# Designing an antibody Fv against a DUF2789 protein

The target is a DUF2789 domain-containing protein from Saccharospirillum: MLTLQPDMKTLFEQLGLDSSPEAMEAFFGNHTLDPDEDVSEADFLSFEQRLTLARMRDEDAEWAEVVDTMETLLHKH

The starting binder is an antibody Fv: VH: QVQLVQSGAEVKKPGASVKVSCKGSGYNSTILNTHWVRQAPGQRLEWIGEISAFWIRTYYNQKFKGRVTLTVDISASTAYMELSSLRSEDTAVYYCARYLGTDSDSDAPFVWGQGTLVTVSS VL: DVVMTQSPLSLPVTPGEPASISCRSSQSSKKKRRLVELNWYLQKPGQSPQLLIYGVSNRASGVPDRFSGSGSGTDFTLKISRVEAEDVGVYYCMQEGIHSSTFGQGTKVEIK

Predicted structure:
């Protein structure tokens, strides 16, 4: 059995978001961050979601890379 | 709606351990971050700790650090709290409360379990 | 460690009258990214706690609009514009932070 790996699908699951490929694509299509905002400040996320992202970034280098990728995708515009 | 169902009441002797379970059931019952809170008779609510589900991080009230262990079983939608080296002052109702995520219409996704009475008597 | 101080600790009320509960945090400011949320819970007699207000001022689903929350910094207030008999119980503020969460002592609201 594979151990849980830091990846975008598992990140969406931890946030309680639909993690199907279609849902993740829609999420990134429907939300953006200003270039100077980080994802832990996003107003389209709940406090619990933002707290989780901040903890991941501060406490786990591999999860921090997934969070950084999410942030980069949200900055695309 | 989502419900949190906790394991039944326990009677323990000083020095024993207790393990309380907290299972999500109903619509959209995926386990996420789970908080544990207790309330001794006639006392205020007291935060014990929190566990995340998928990356497994724990945050403990320093008062309980070393005696409390939080675990989660994602496939069973169940969180557990184990408290060791029990004392009479640990007699309390133990609650779980869980973050449910944002895929519902609710803006306040915290839900509380019904509570589990743990009695520690000599 | 954060300490949450509620006042009053006991609040006898007459139905139809307003009620106000205050909560003060001992929180020292952290650097940027102060991820802190202030919530209010009601525990009715014999029941589990239930969420009333989250994020200082947002009513949870199904909570009547006679309940309102306000405040900023370290000082927060829950108001009930007209108390009803079903509002009796113990009200708790709670501050959720990045490493820990802390409840206030509780305010017991009862009909006099």
């Amino acid at each position: 059995m594979l151990t849980l790996q830091p990846d975008m699908k598992t990140l969406f699951e931890q946030l309680g978001l639909d993690s199907s490929p279609e849902a993740m694509e829609a999420f990134f299509g429907n939300h953006t961050l200003d270039p100077d905002e980080d994802v832990s400040e996003a107003d389209f996320l709940s406090f619990e979601q933002r707290l989780t992202l901040a903890r991941m970034r501060d406490e786990d280098a591999e999860w921090a890379e997934v969070v950084d990728t999410m942030e980069t995708l949200l900055h695309k515009h | 709606q989502v419900q949190l169902v906790q394991s039944g009441a326990e009677v323990k002797k000083p020095g024993a351990s207790v393990k309380v379970s907290c299972k999500g059931s109903g619509y959209n019952s995926t386990i996420l971050n789970t908080h544990w809170v207790r309330q001794a008779p006639g006392q205020r609510l007291e935060w014990i700790g929190e566990i995340s589900a998928f990356w497994i991080r724990t945050y403990y009230n320093q008062k309980f650090k070393g005696r409390v262990t939080l675990t989660v079983d994602i496939s069973a939608s169940t969180a557990y709290m184990e408290l060791s080296s029990l004392r009479s002052e640990d007699t309390a109702v133990y609650y779980c409360a869980r973050y449910l995520g944002t895929d519902s219409d609710s803006d306040a996704p915290f839900v509380w379990g019904q509570g589990t009475l743990v009695t520690v008597s000599s | 460690d954060v300490v949450m101080t509620q006042s009053p600790l006991s609040l006898p009320v007459t139905p139809g009258e307003p009620a106000s509960i205050s909560c003060r945090s001992s929180q020292s400011s952290k650097k940027k990214r102060r991820l802190v949320e202030l919530n209010w819970y009601l525990q009715k007699p014999g029941q589990s706690p239930q969420l009333l207000i989250y994020g200082v001022s947002n009513r949870a689903s199904g909570v009547p609009d006679r309940f309102s929350g306000s405040g900023s910094g370290t000082d927060f207030t829950l108001k009930i514009s007209r108390v009803e008999a079903e509002d009796v119980g113990v009200y708790y503020c709670m501050q959720e932070g990045i490493h820990s969460s802390t409840f206030g002592q509780g305010t017991k609201v009862e009909i006099k």

Binder residues are marked HC (heavy chain) or LC (light chain), and unmarked residues belong to the target. Numbering is sequential along each chain and follows no antibody scheme.

The site is mostly helical. It combines nonpolar side chains (F47, L51, M56, W63) with polar Q14, basic R55 and several acids (E48, D58, E59, D60). All structures and binding effects here are computed and still await testing by experiment.

## Trial 1

The edits are HC L to Y at position 32 and LC E to Q at position 96. Against the starting design, our first running best, predicted binding is a tie. LC Q96 replaces a like-charge pairing with a hydrogen bond to E48, but HC Y32 loses the leucine's packing on Q14 and G16. Gain and loss may cancel, and neither edit is kept.

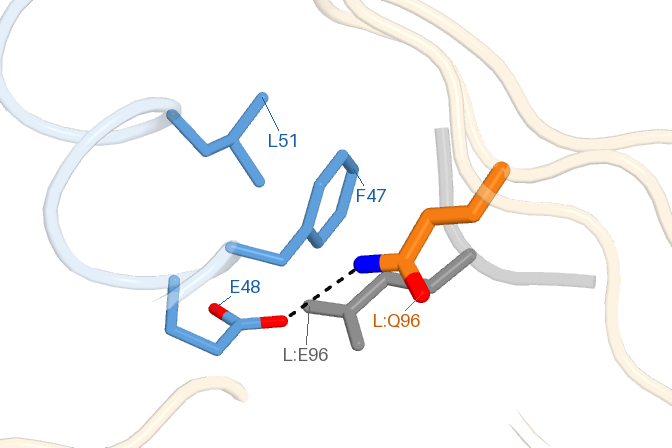
LC E to Q at position 96 near F47, E48 and L51, with the old side chain gray, the new one orange and target residues blue. Dashes in these pictures mark polar contacts in a single prediction; only those that persist from model to model count as bonds in the text.

## Trial 2

Relative to the running best, HC E to Y at position 50 with LC I to E at position 98 makes the predicted interaction weaker. HC Y50 rests against R55 but cannot form the former salt bridge, while LC E98 brings negative charge close to D58. Either electrostatic change could account for the setback.

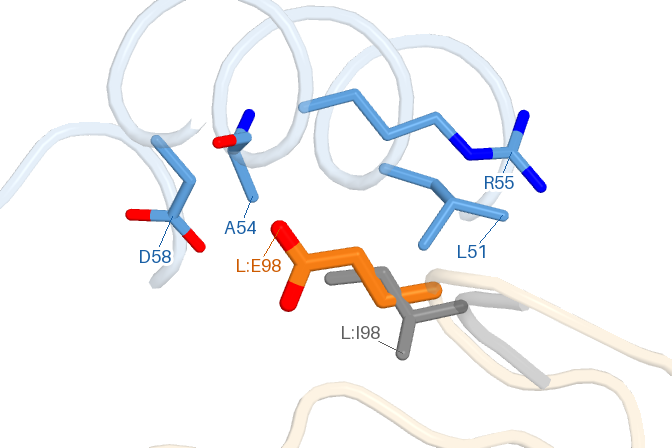
LC I to E at position 98, with L51, A54, R55 and D58.

## Trial 3

This variant has HC W to S at position 55 and HC R to D at position 57. Its modelled engagement with the target fades. The tryptophan covers R55, M56, E59, D60 and W63, whereas the small serine holds no lasting contact. HC D57 also gives up a salt bridge to D60 and sits beside another acid, E59.

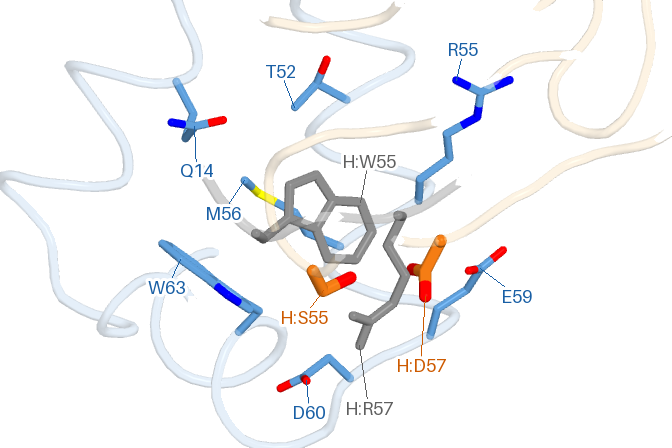
HC W to S at position 55 and R to D at position 57, with R55, M56, E59, D60 and W63.

## Trial 4

Carrying HC A to Q at position 53 and HC Y to D at position 59, the binder is predicted to bind far worse than the running best. Beforehand, HC A53 grazes Q14, and HC Y59 lies against R55 and hydrogen-bonds to E59. The variant cannot be placed reliably, so repulsion between the new aspartate and E59 is only a conjecture.

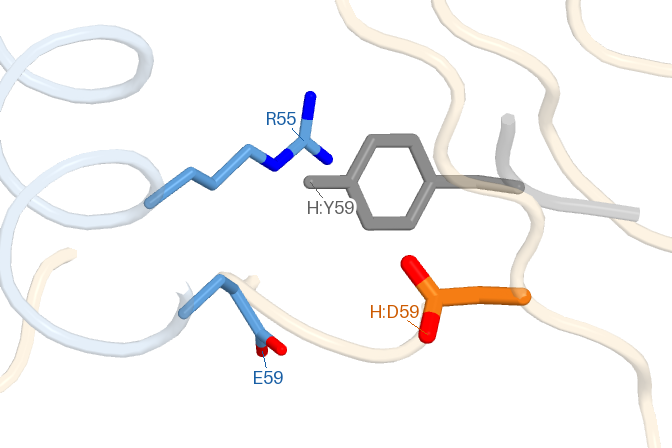
HC Y to D at position 59, with R55 and E59.

## Trial 5

With HC D to R at position 103 and LC L to Y at position 35 in place, computed binding stays level. LC Y35 keeps the contact with L51 and adds S40 and A54, but the binder shifts and HC Y99 loses its hydrogen bond to S46. Neither side chain at HC position 103 engages the target steadily. The starting design remains the running best.

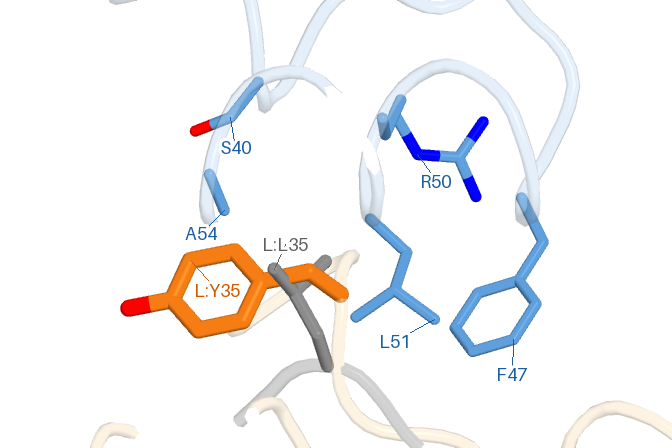
LC L to Y at position 35, with S40, L51 and A54.

## Trial 6

The edits are HC N to D at position 33 and HC Y to D at position 59. In predicted binding, the advantage goes to the running best by a wide margin. HC N33 ordinarily hydrogen-bonds to Q14 and T52, and HC Y59 to E59. No trustworthy arrangement emerges for the variant. Extra acids may suit this acidic surface poorly, although neither edit is tested alone.

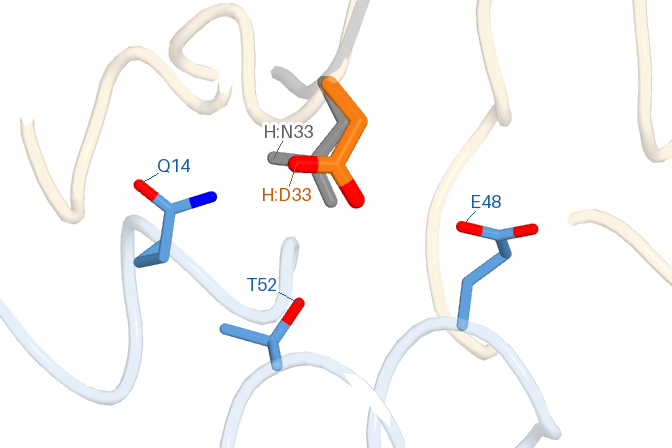
HC N to D at position 33 near Q14, E48 and T52, with the variant overlaid on the earlier design's pose.

## Trial 7

Relative to the running best, HC D to Y at position 103 with LC I to W at position 98 makes the predicted interaction stronger. HC Y103 reaches L17 and F27, where the aspartate had no stable partner. LC W98 trades L51 for A54 and D58, retains the packing and backbone hydrogen bond with R55, and adds a hydrogen bond to E59. Either aromatic ring may help by covering more surface, and both edits carry forward.

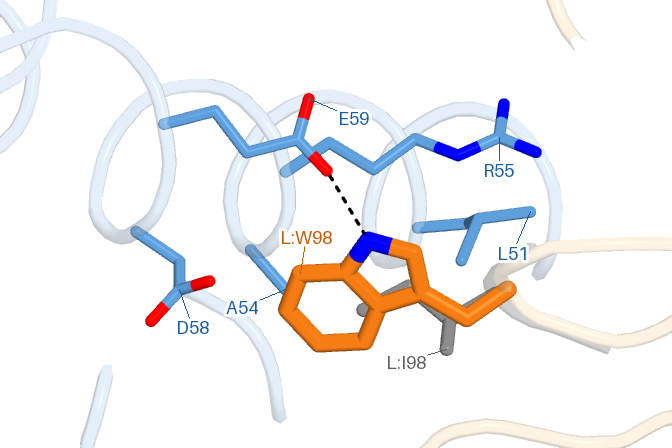
LC I to W at position 98, with L51, A54, R55, D58 and E59.

## Trial 8

This variant has HC W to S at position 55 and HC G to I at position 101. Its engagement with the target is expected to fade. HC I101 adds packing on L15, G16 and Q49, but HC S55 merely brushes D60. The new contacts apparently cannot make up for the tryptophan's broad packing and hydrogen bonds.

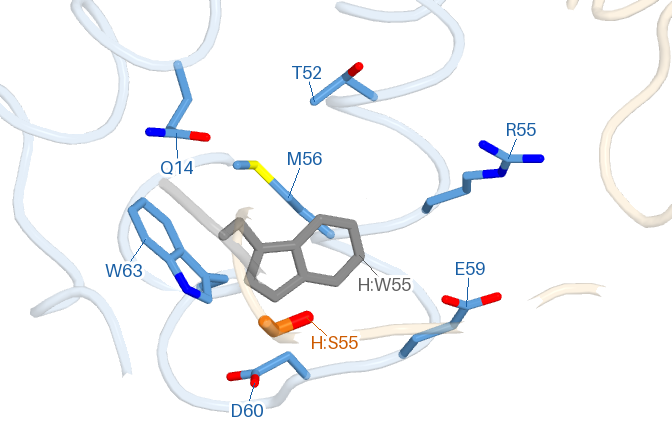
HC W to S at position 55, with Q14, R55, M56, D60 and W63.

## Trial 9

Carrying HC W to Y at position 55 and LC W to R at position 98, the binder is predicted to bind like the running best. HC Y55 still covers R55, M56 and W63, suggesting that another aromatic can serve here. LC R98 loses the hydrogen bond to E59 but forms a salt bridge with D58. The running best keeps both tryptophans.

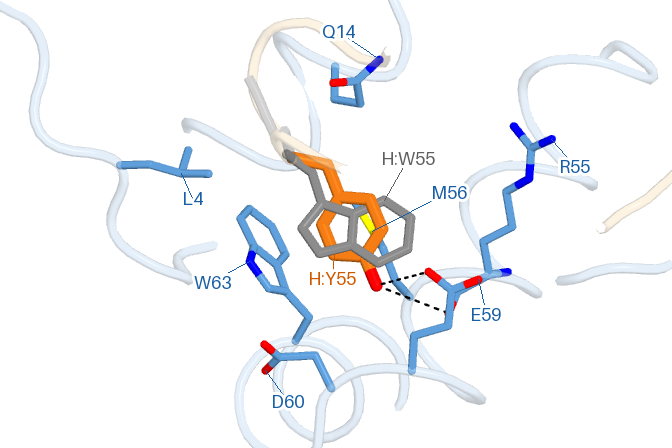
HC W to Y at position 55, with Q14, R55, M56, E59 and W63.

## Trial 10

With HC I to G at position 56 and LC V to I at position 36 in place, computed binding rises. HC G56 drops a marginal contact with L4, and LC I36 only skims F47, as the valine did. The contacts do not explain the gain. Both edits join the running best.

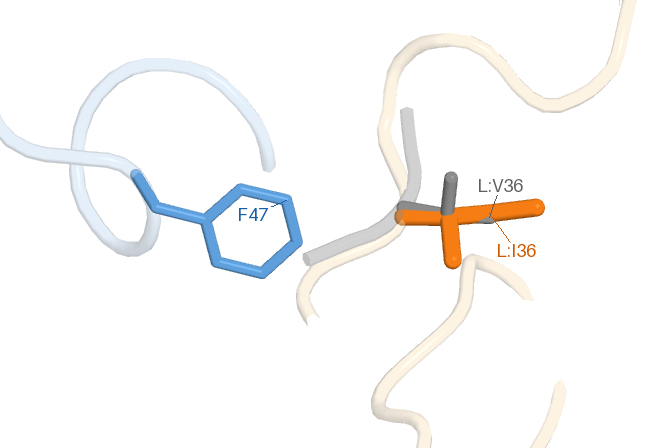
LC V to I at position 36, with F47.

## Trial 11

The edits are HC W to S at position 55 and LC E to Y at position 96. The predicted binding advantage lies with the running best. LC Y96 removes a negative charge near E48 and lies against both F47 and E48. However, HC S55 forfeits the tryptophan's contacts, the binder moves, and HC N33 loses its bond to Q14. This serine has now fared worse with three different partner edits, making it the likely cause.

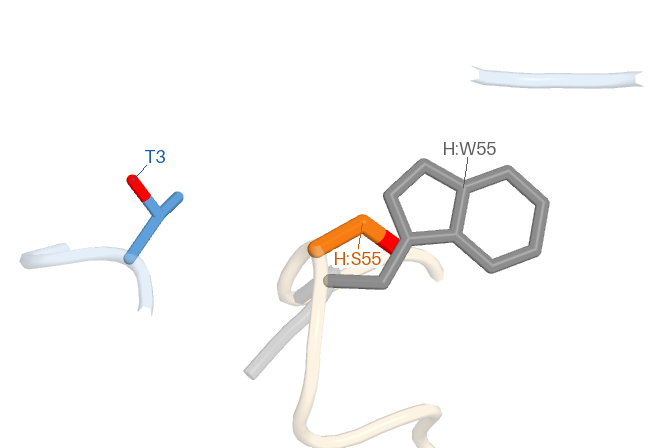
HC W to S at position 55, with T3 drawn and the old binder overlaid on the new pose.

## Trial 12

Relative to the running best, HC I to N at position 31 with HC T to Y at position 102 makes the modelled interaction neither stronger nor weaker. HC N31 gains only glancing contact with E13 and Q14, while HC Y102 exchanges several faint contacts for packing on L17. Both positions appear peripheral, and neither edit is kept.

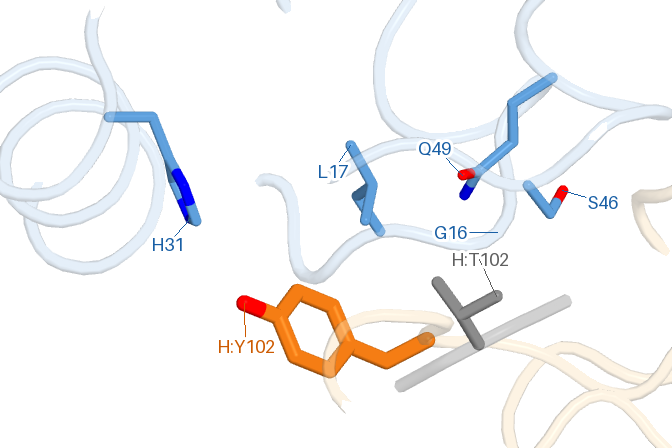
HC T to Y at position 102, with G16, L17, S46 and Q49.

## Trial 13

This variant has HC I to N at position 31 and LC H to Y at position 99. Its predicted engagement remains steady. HC N31 just reaches G16, and LC Y99 grazes R55 and E59, little more than the histidine's light touch on E59. The running best is unchanged.

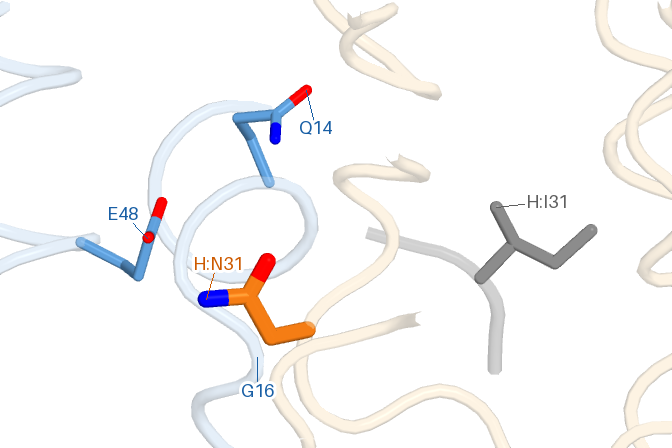
HC I to N at position 31, with Q14, G16 and E48 drawn and the old binder overlaid on the new pose.

## Trial 14

Carrying HC N to F at position 33 and LC W to L at position 98, the binder is predicted to bind far worse than the running best. HC F33 meets E48 but cannot hydrogen-bond to Q14, and LC L98 loses D58 and E59. The binder shifts, and the backbone bonds from HC F54 and HC W55 to Q14 disappear too. Losing this polar network plausibly contributes to the large drop.

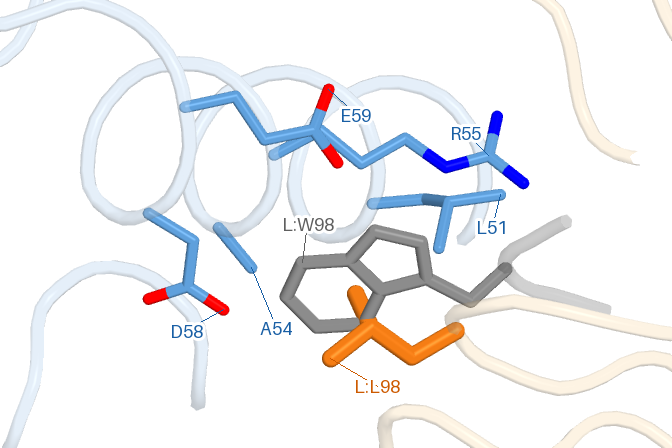
LC W to L at position 98, with A54, R55, D58 and E59.

## Trial 15

With HC G to I at position 101 and LC H to Y at position 99 in place, computed binding falls sharply. HC I101 presses against Q49, where the glycine only brushed G16, and LC Y99 hydrogen-bonds to D58. Meanwhile, HC N33 and HC W55 lose their bonds to Q14. Since the tyrosine is tolerated in trial 13 and the isoleucine also accompanies a loss in trial 8, bulk at HC position 101 is the likelier cause.

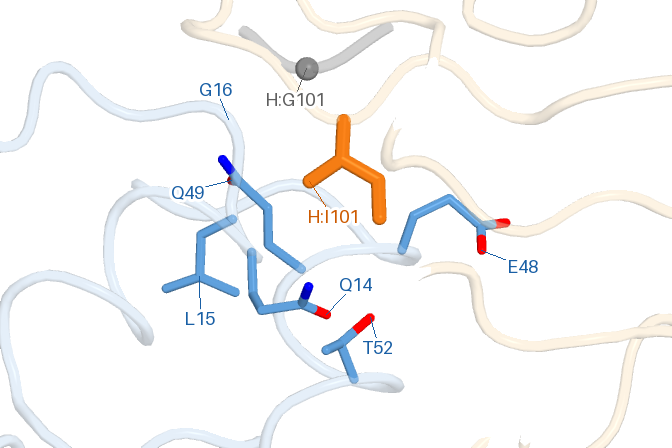
HC G to I at position 101, with Q14, G16 and Q49.

## The overall best

The design from trial 10 is predicted to bind far better than the start. It carries HC G56, HC Y103, LC I36 and LC W98, and its interface is modelled with moderate confidence.

Its sequence is: VH: QVQLVQSGAEVKKPGASVKVSCKGSGYNSTILNTHWVRQAPGQRLEWIGEISAFWGRTYYNQKFKGRVTLTVDISASTAYMELSSLRSEDTAVYYCARYLGTYSDSDAPFVWGQGTLVTVSS VL: DVVMTQSPLSLPVTPGEPASISCRSSQSSKKKRRLIELNWYLQKPGQSPQLLIYGVSNRASGVPDRFSGSGSGTDFTLKISRVEAEDVGVYYCMQEGWHSSTFGQGTKVEIK

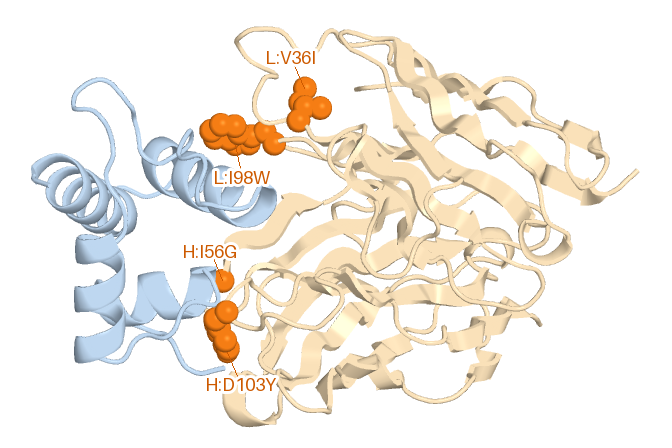
The final complex, with the target pale blue, the binder pale orange and side chains that differ from the start as orange spheres.

## What this target wants

The predictions favor aromatic side chains around R55 and its neighbors: tryptophan or perhaps tyrosine at HC position 55, tyrosine at HC position 59, and tryptophan at LC position 98, where arginine also seems tolerated. They also favor complementary charges, with HC E50 facing R55 and HC R57 facing E59 or D60. Q14 appears to be a polar anchor, held by HC N33 and the backbones of HC F54 and HC W55.

HC G56, LC I36 and HC Y103 belong to favored pairs of edits, but none makes a firm contact in the final model, so their individual roles are uncertain.

Because every edit comes paired, the cautions are also inferences. The predictions disfavor serine at HC position 55, acids at HC positions 33, 57 and 59 or LC position 98, and bulky nonpolar side chains at HC positions 33 and 101.